The target was the type IV secretion protein Rhs from Neisseriaceae, possibly a single domain of it, and the binder was a 65-residue minibinder. Every structure and change in binding described here came from a computational model, and none was measured.

Target sequence: MANPAAAAQMKAVRGLSAAEIALAQTVFQHGIDYAAVRIYAGAWWLRSPNMAVAPGNGIYFPPAHCCADFAAGSLGQQAWLIHELTHVWQHQQGFPLWWGGLLLGLRGAYLRRRGYRYPPPVQIAHLGCLNMEQQADVLAHYFLACQPAHTPYQPHIPQYRRLLRPFWANPHDARLLPRY

Starting design: DDDDDDEEIDKKVIEQYAKIGKFGLDNPGDDSDDVRREYLKLSLELQDLFAEANKDDDGYHPSFF

Predicted starting complex, target first:
Amino acid sequence: MANPAAAAQMKAVRGLSAAEIALAQTVFQHGIDYAAVRIYAGAWWLRSPNMAVAPGNGIYFPPAHCCADFAAGSLGQQAWLIHELTHVWQHQQGFPLWWGGLLLGLRGAYLRRRGYRYPPPVQIAHLGCLNMEQQADVLAHYFLACQPAHTPYQPHIPQYRRLLRPFWANPHDARLLPRY
Amino acid sequence: DDDDDDEEIDKKVIEQYAKIGKFGLDNPGDDSDDVRREYLKLSLELQDLFAEANKDDDGYHPSFF
């Protein structure tokens, strides 16, 4: 019978590449156990062509949006990876993503990204003031702000760094976990 | 067009989240095949409703868990 490693590769599952880890480390530093992360190109239970799901250490992208290496992809594809890795961090720190997502869904947060919007970074007291999707977008937008291309996030780099400084100091601090 | 009613589909999405939440509260800790099958059915229905509600969104998409 096929050994488990060979079977896993035939299922189009993979870990993060070294370049993807380097990209993620610009945001999360050592806050994520990167070796535990698995990228899946689709799943039988994931029917949507435009939705990613990160139910733990796995990130399931629709096949059309699953780069072989996100570090070689567009800035948008890279920001998407950062967004999903934020959910991995939330999971690794014990946040109940299923319950958090359900409560957001009941409030209509996923409709037209209503619950993803956050106030200007200067008005945010700390990361724990944000819901799980707002946190993921803040970290993805910080990633974009730091890129050489001009983005609308670039002027806010000092404020993003202020928000992330407690994360960099102690990514296991329970006060960083998102609001419900 | 006059056939696009975002309020109607939005309501269906929220109602589906409510069905999923109620089903979870009614079946705490139950991992039987029937319960798992119902969760899958409800989740697939949510995904279809959600895709229709957000069909014009070109950004990266929300995560579910």

The design lay against the target with two helices and a tail. On helix 1, V13, I14 and Y17 covered a nonpolar patch formed by target L102, G105, L106, G108 and L111, while D10 made a salt bridge with target R112. On helix 2, L40 and L44 rested along target W44, W45 and R47, and Q47 and N54 hydrogen-bonded to the backbone of target loops. In the tail, H61 and S63 reached target N50, W80 and E84. Each candidate was made from the best design so far, the incumbent, and compared with it.

The first candidate was D6→Q, at a helix 1 aspartate with no steady target contact. Once it was introduced, the predicted interaction strengthened, and Q6 was carried forward. The glutamine lay against target R112, and binder A53 gained a backbone hydrogen bond to the same arginine. The longer side chain probably reached a surface that aspartate could not.

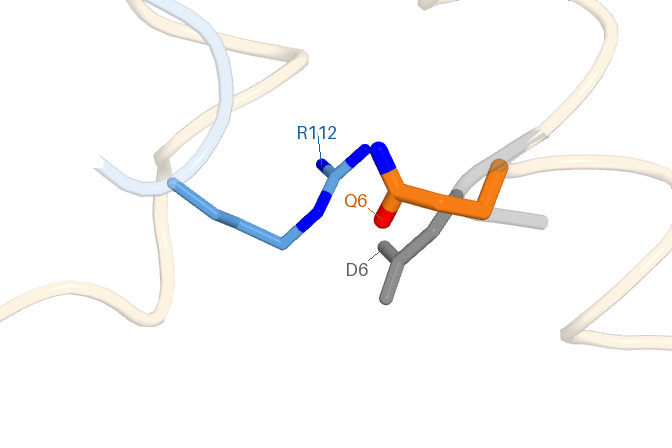
D6→Q beside target R112, with the old side chain in gray, the new one in orange and target residues in blue. Dashes in these pictures mark polar contacts in a single prediction; a bond that most other predictions lack is treated as absent in the text.

Next came A53→W + F65→G. A53 on helix 2 held that backbone bond to target R112, and the terminal F65 grazed target V53. The model reported severely impaired binding, and the pair was discarded. The binder could not be placed reliably, so there were no new contacts to interpret. Tryptophan may have crowded the target loop, but neither mutation was tested alone.

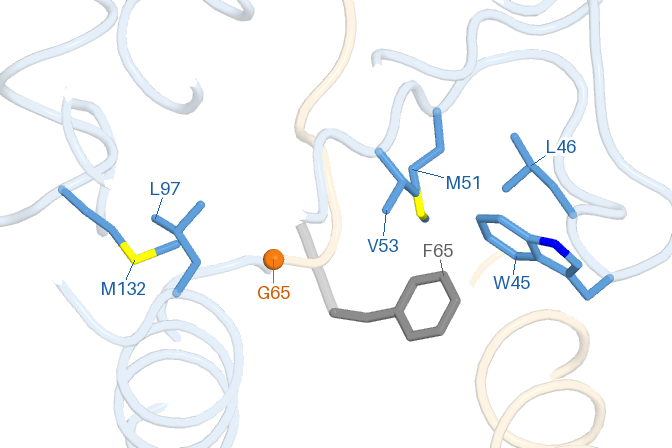
F65→G near target M51, V53 and L97, with the variant laid onto the earlier design's pose.

P62→L replaced a tail proline that rested on target W80. The change was predicted to be neutral for binding and was not kept. Leucine met target M51 and formed a backbone hydrogen bond with target A52, while binder I20 lost touch with target W98. The gains and losses may have cancelled.

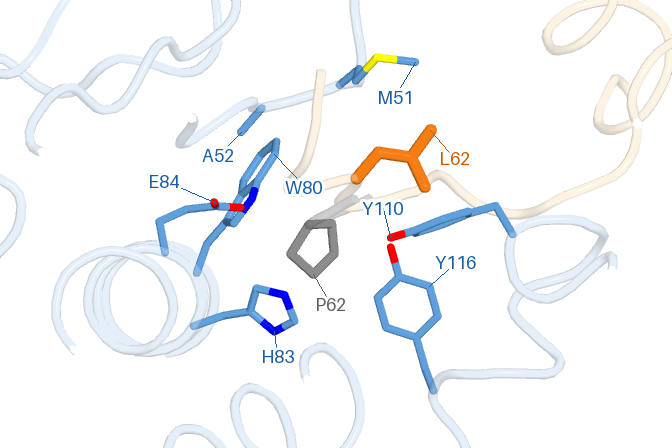
P62→L near target M51, A52 and W80.

G24→K put a long side chain on helix 1 where glycine had made no lasting contact. In the model, this mutant looked like an improvement, and it became the incumbent. K24 lay across target W98 and W99, and binder Y39 gained a hydrogen bond to W98. Lysine plausibly suited the site because its hydrocarbon stem and positive tip both interact well with aromatic rings. It also favors a helix more than glycine does.

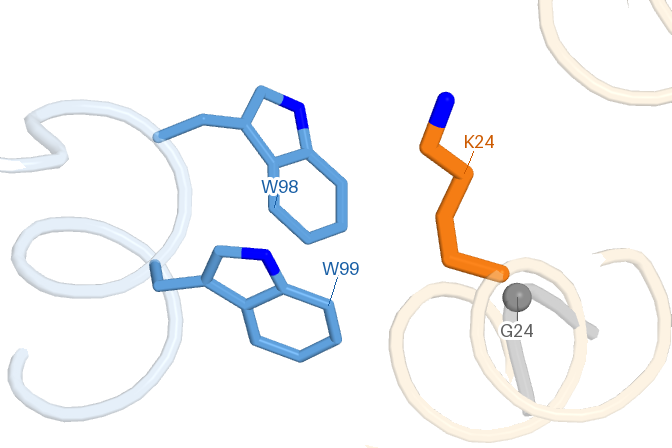
G24→K beside target W98 and W99.

Y17→H altered the helix 1 ring that covered target L102, G105 and L106. The model expected binding to hold, and Y17 stayed. Histidine touched the same residues, suggesting that a smaller flat ring could also fit over the surface left open by the target's glycine.

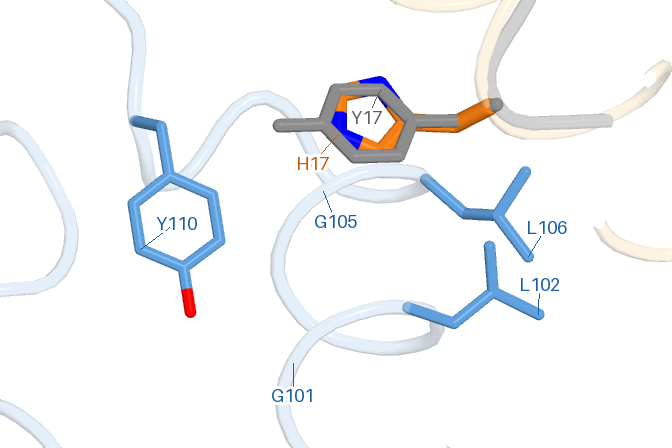
Y17→H against target L102, G105 and L106.

I20→M changed a helix 1 residue that leaned on target W98. With methionine in place, the predicted interaction persisted essentially unaltered, so the incumbent stood. M20 only brushed the tryptophan, while binder P62 picked up target Y116. A close fit at position 20 did not appear essential.

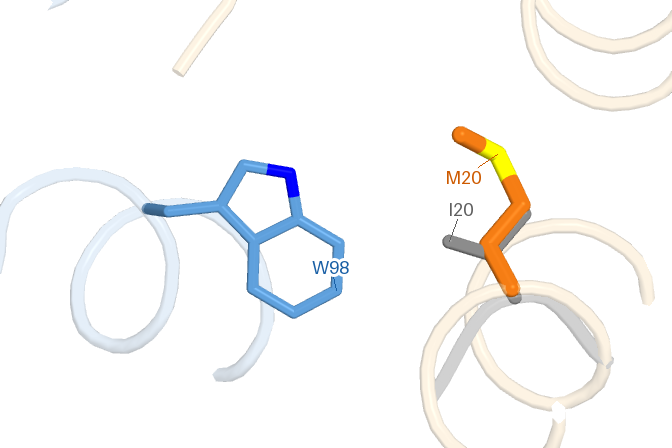
I20→M beside target W98.

In Y39→S + F65→L, the helix 2 tyrosine had both touched and hydrogen-bonded to target W98, whereas F65 had no stable partner in the incumbent. The computed result was unaltered binding, and neither mutation was adopted. Serine lost hold of W98, and L65 came only lightly against it. Either the tyrosine contributed little or the leucine made up for it.

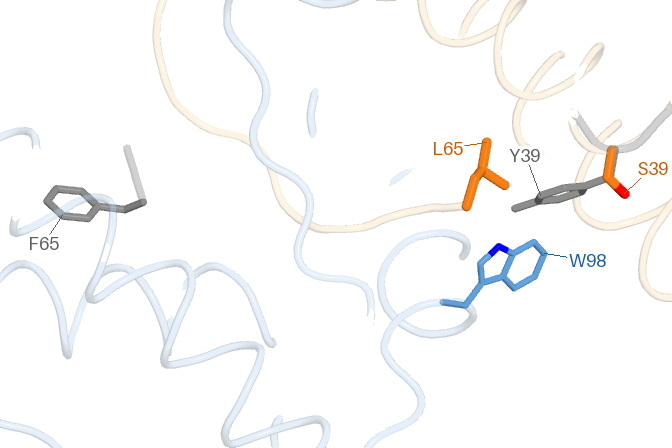
Y39→S + F65→L around target W98, with the old binder laid onto the new pose.

I14→L + D57→E followed. I14 sat against target L106 and G108, and D57, just past helix 2, formed a salt bridge with target R113. The change was modelled as neutral and was set aside. L14 skimmed target G105, L106, G108 and L111, while E57 traded the salt bridge for contact with target R112. Both mutations preserved their chemical character, which may explain the tolerance.

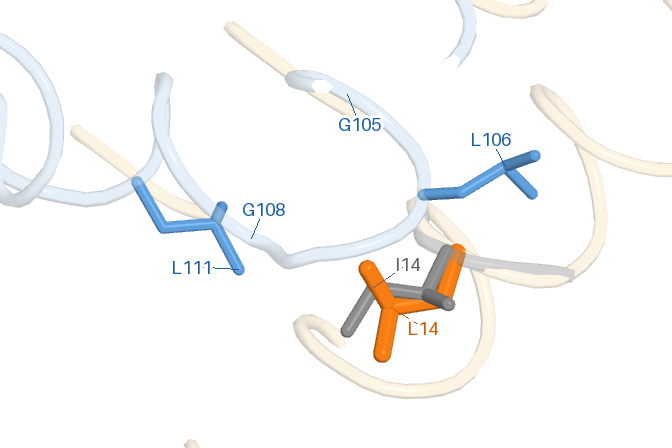
I14→L near target G105, L106, G108 and L111.

F64→V shrank a tail residue that had no consistent target contact. The mutant looked like a wash in the prediction, and F64 remained. Valine settled against target A54, L97 and M132, and binder H61 and S63 made backbone hydrogen bonds to target N50 and A52. These added contacts did not explain the flat result.

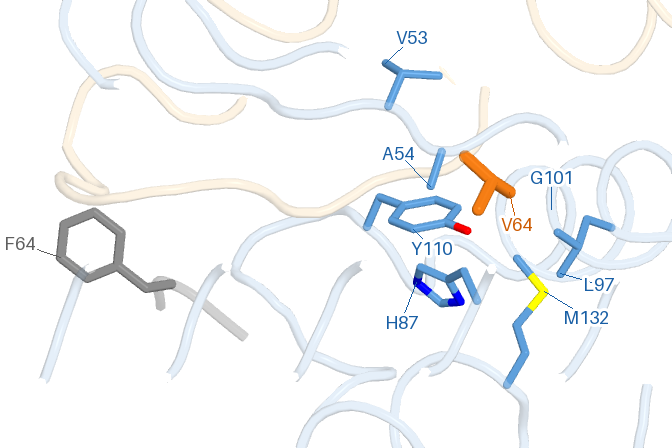
F64→V near target A54, L97 and M132, with the old binder laid onto the new pose.

Q47→V + D48→E changed neighbors on helix 2. Q47 hydrogen-bonded to the backbone of target W45, R47 and S48 and touched L46, while D48 formed a salt bridge with target R47. The model expected binding to fall sharply, and the candidate was rejected. E48 kept the salt bridge, but V47 merely rested against target R47 and M51. Binder I20, L40 and L44 also lost contacts. Valine's side chain cannot form hydrogen bonds, making it the likelier cause, although it was not tested alone.

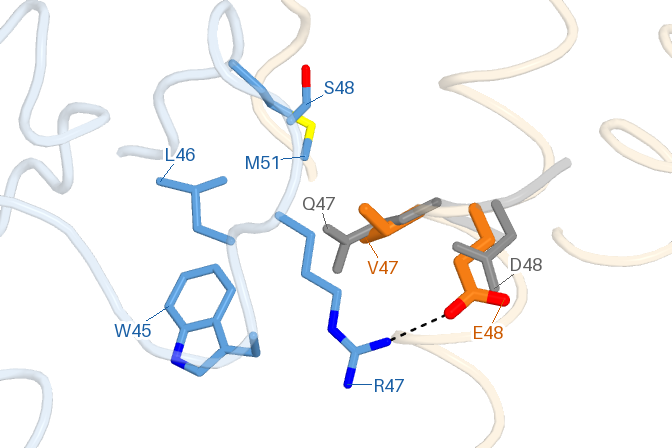
Q47→V + D48→E beside target W45, L46, R47, S48 and M51.

D48→E + F50→L combined the same change at the salt bridge to target R47 with one at a helix 2 phenylalanine that contacted target M51, Y110 and L111. Once both were introduced, the predicted interaction strengthened, and both entered the incumbent. E48 now had no steady partner, L50 retained only Y110, and binder N54 gained a hydrogen bond to the Y110 backbone. The smaller leucine may have let the helix seat better, but the contacts did not clearly explain the gain, and neither mutation could be credited alone. The result did add to the suspicion that valine had caused the previous loss.

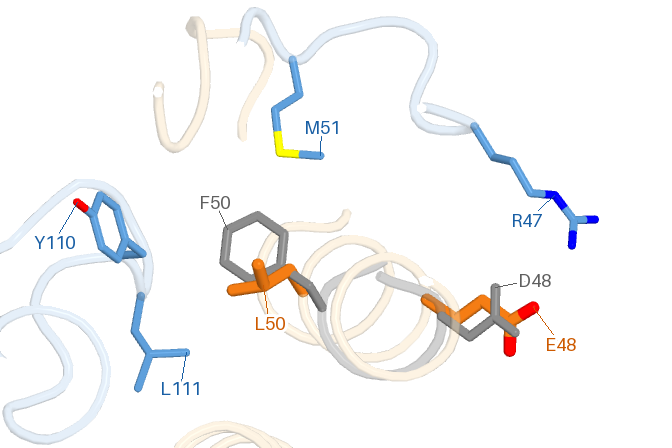
D48→E + F50→L near target R47, M51, Y110 and L111.

F64→I returned to the unengaged tail phenylalanine. The model gave about the same binding, so the mutation was dropped. Isoleucine touched target M51, and binder F65 reached target G101. The tail seemed able to find different partners without benefiting from them.

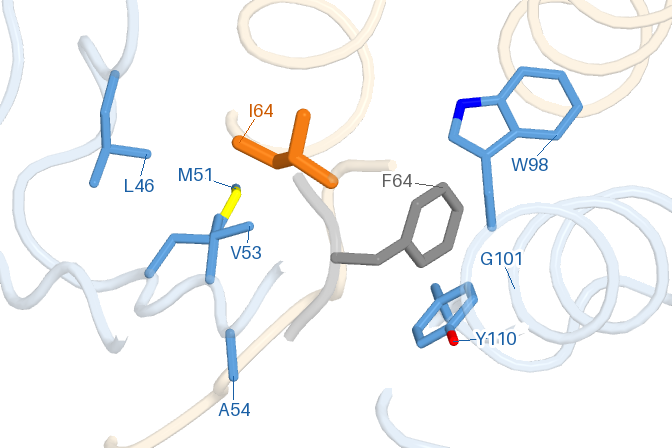
F64→I near target M51, V53 and G101.

Y39→Q removed the ring and hydroxyl that engaged target W98, this time with no accompanying mutation. The change was predicted to be neutral, and Y39 was retained. Glutamine made no lasting target contact. Together with the serine candidate, this suggested that the tyrosine's contacts were dispensable.

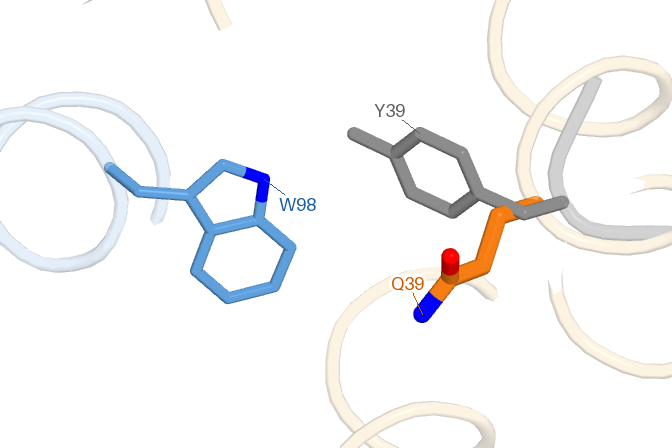
Y39→Q beside target W98.

N54→Y enlarged the helix 2 asparagine that hydrogen-bonded to the backbone of target Y110 and R112. In the model, this looked like a large step backward, and N54 stayed. Tyrosine touched Y110 and kept a bond to its backbone, but the bond to R112 disappeared. Binder Q6 and A53 also lost R112, and L50 lost Y110. The bulky ring probably disturbed the fit of the whole loop, which new contacts from binder I14 did not offset.

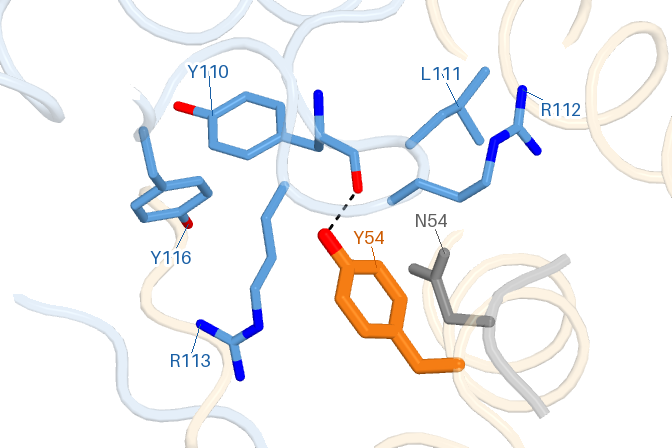
N54→Y against target Y110, L111, R112 and R113.

F64→Y added a hydroxyl to the tail ring that still lacked a steady partner. The model expected binding to hold, and the incumbent was unchanged. Y64 lay on target W80, a different site from those found by valine or isoleucine, as might be expected of a mobile tail.

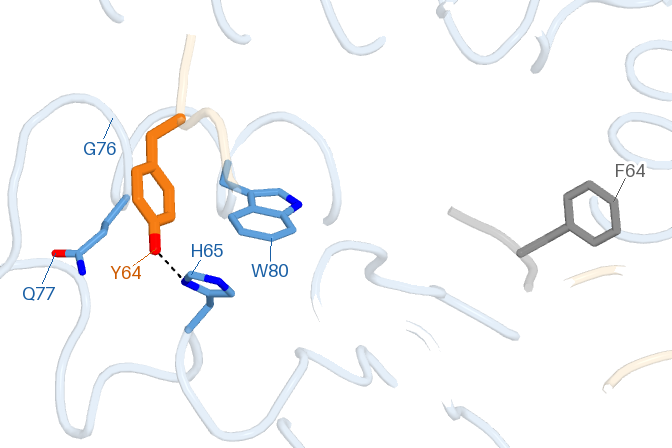
F64→Y near target Q77 and W80, with the old binder laid onto the new pose.

Q6→R + A18→T changed two helix 1 residues, with Q6 resting on target R112 and A18 just reaching target L106. The predicted interaction persisted at about the same strength, and the pair was not kept. R6 still lay against R112 despite their like charges, T18 remained marginal, and binder D10 gained a salt bridge with target R114. Reach may have mattered more than charge at position 6, though the new bridge could have masked some repulsion.

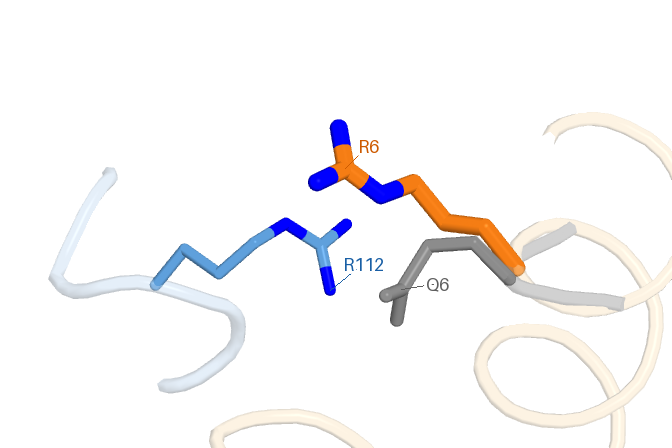
Q6→R beside target R112.

P62→V replaced the tail proline, which by then had no steady contact. The model again returned unaltered binding, and proline stayed. Valine touched target M51 and Y110 and, like leucine earlier, made a backbone hydrogen bond to target A52. Replacing proline frees a backbone NH for such bonds, but neither replacement brought a net predicted gain.

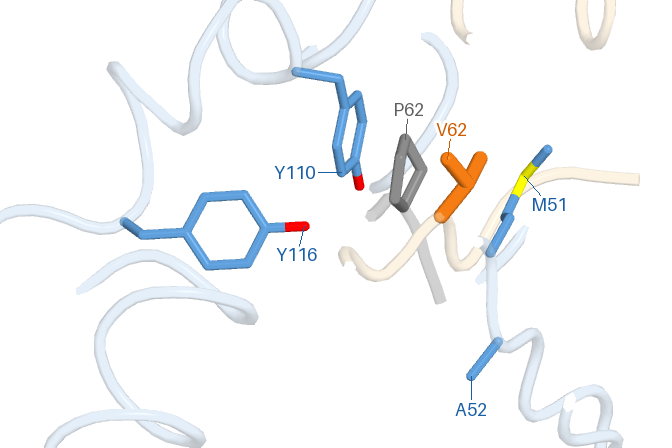
P62→V near target M51, A52, Y110 and Y116.

The best design overall carried D6→Q + G24→K + D48→E + F50→L. It was predicted to bind far better than the start, with a confidently modelled interface.

Final design: DDDDDQEEIDKKVIEQYAKIGKFKLDNPGDDSDDVRREYLKLSLELQELLAEANKDDDGYHPSFF

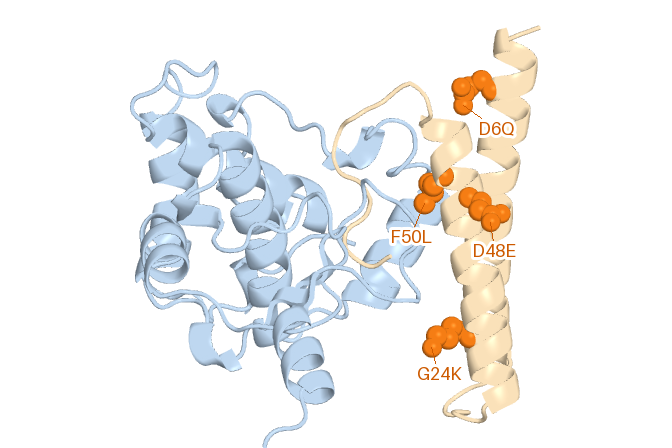
The final complex, with the target in pale blue, the binder in pale orange and the side chains that differ from the start as orange spheres.

For this target, the predictions favored polar side chains that bond to exposed loop backbone, particularly binder Q47 at target W45, R47 and S48, and binder N54 at target Y110 and R112. Around these lay mostly nonpolar contacts, with binder V13, I14 and Y17 on the L102 to L111 patch and binder L40 and L44 near target W44 and W45. The model also favored long side chains at the edges, with glutamine at 6 reaching target R112 and lysine at 24 covering target W98 and W99. Leucine at 50 was favored together with glutamate at 48, even without a salt bridge to target R47.

The predictions argued against a bulky ring at 54 and, less certainly because the mutations came in pairs, against valine at 47 or tryptophan at 53. Binder positions 17, 20 and 39 tolerated the substitutions tried, and new tail contacts at 62 and 64 earned no predicted advantage.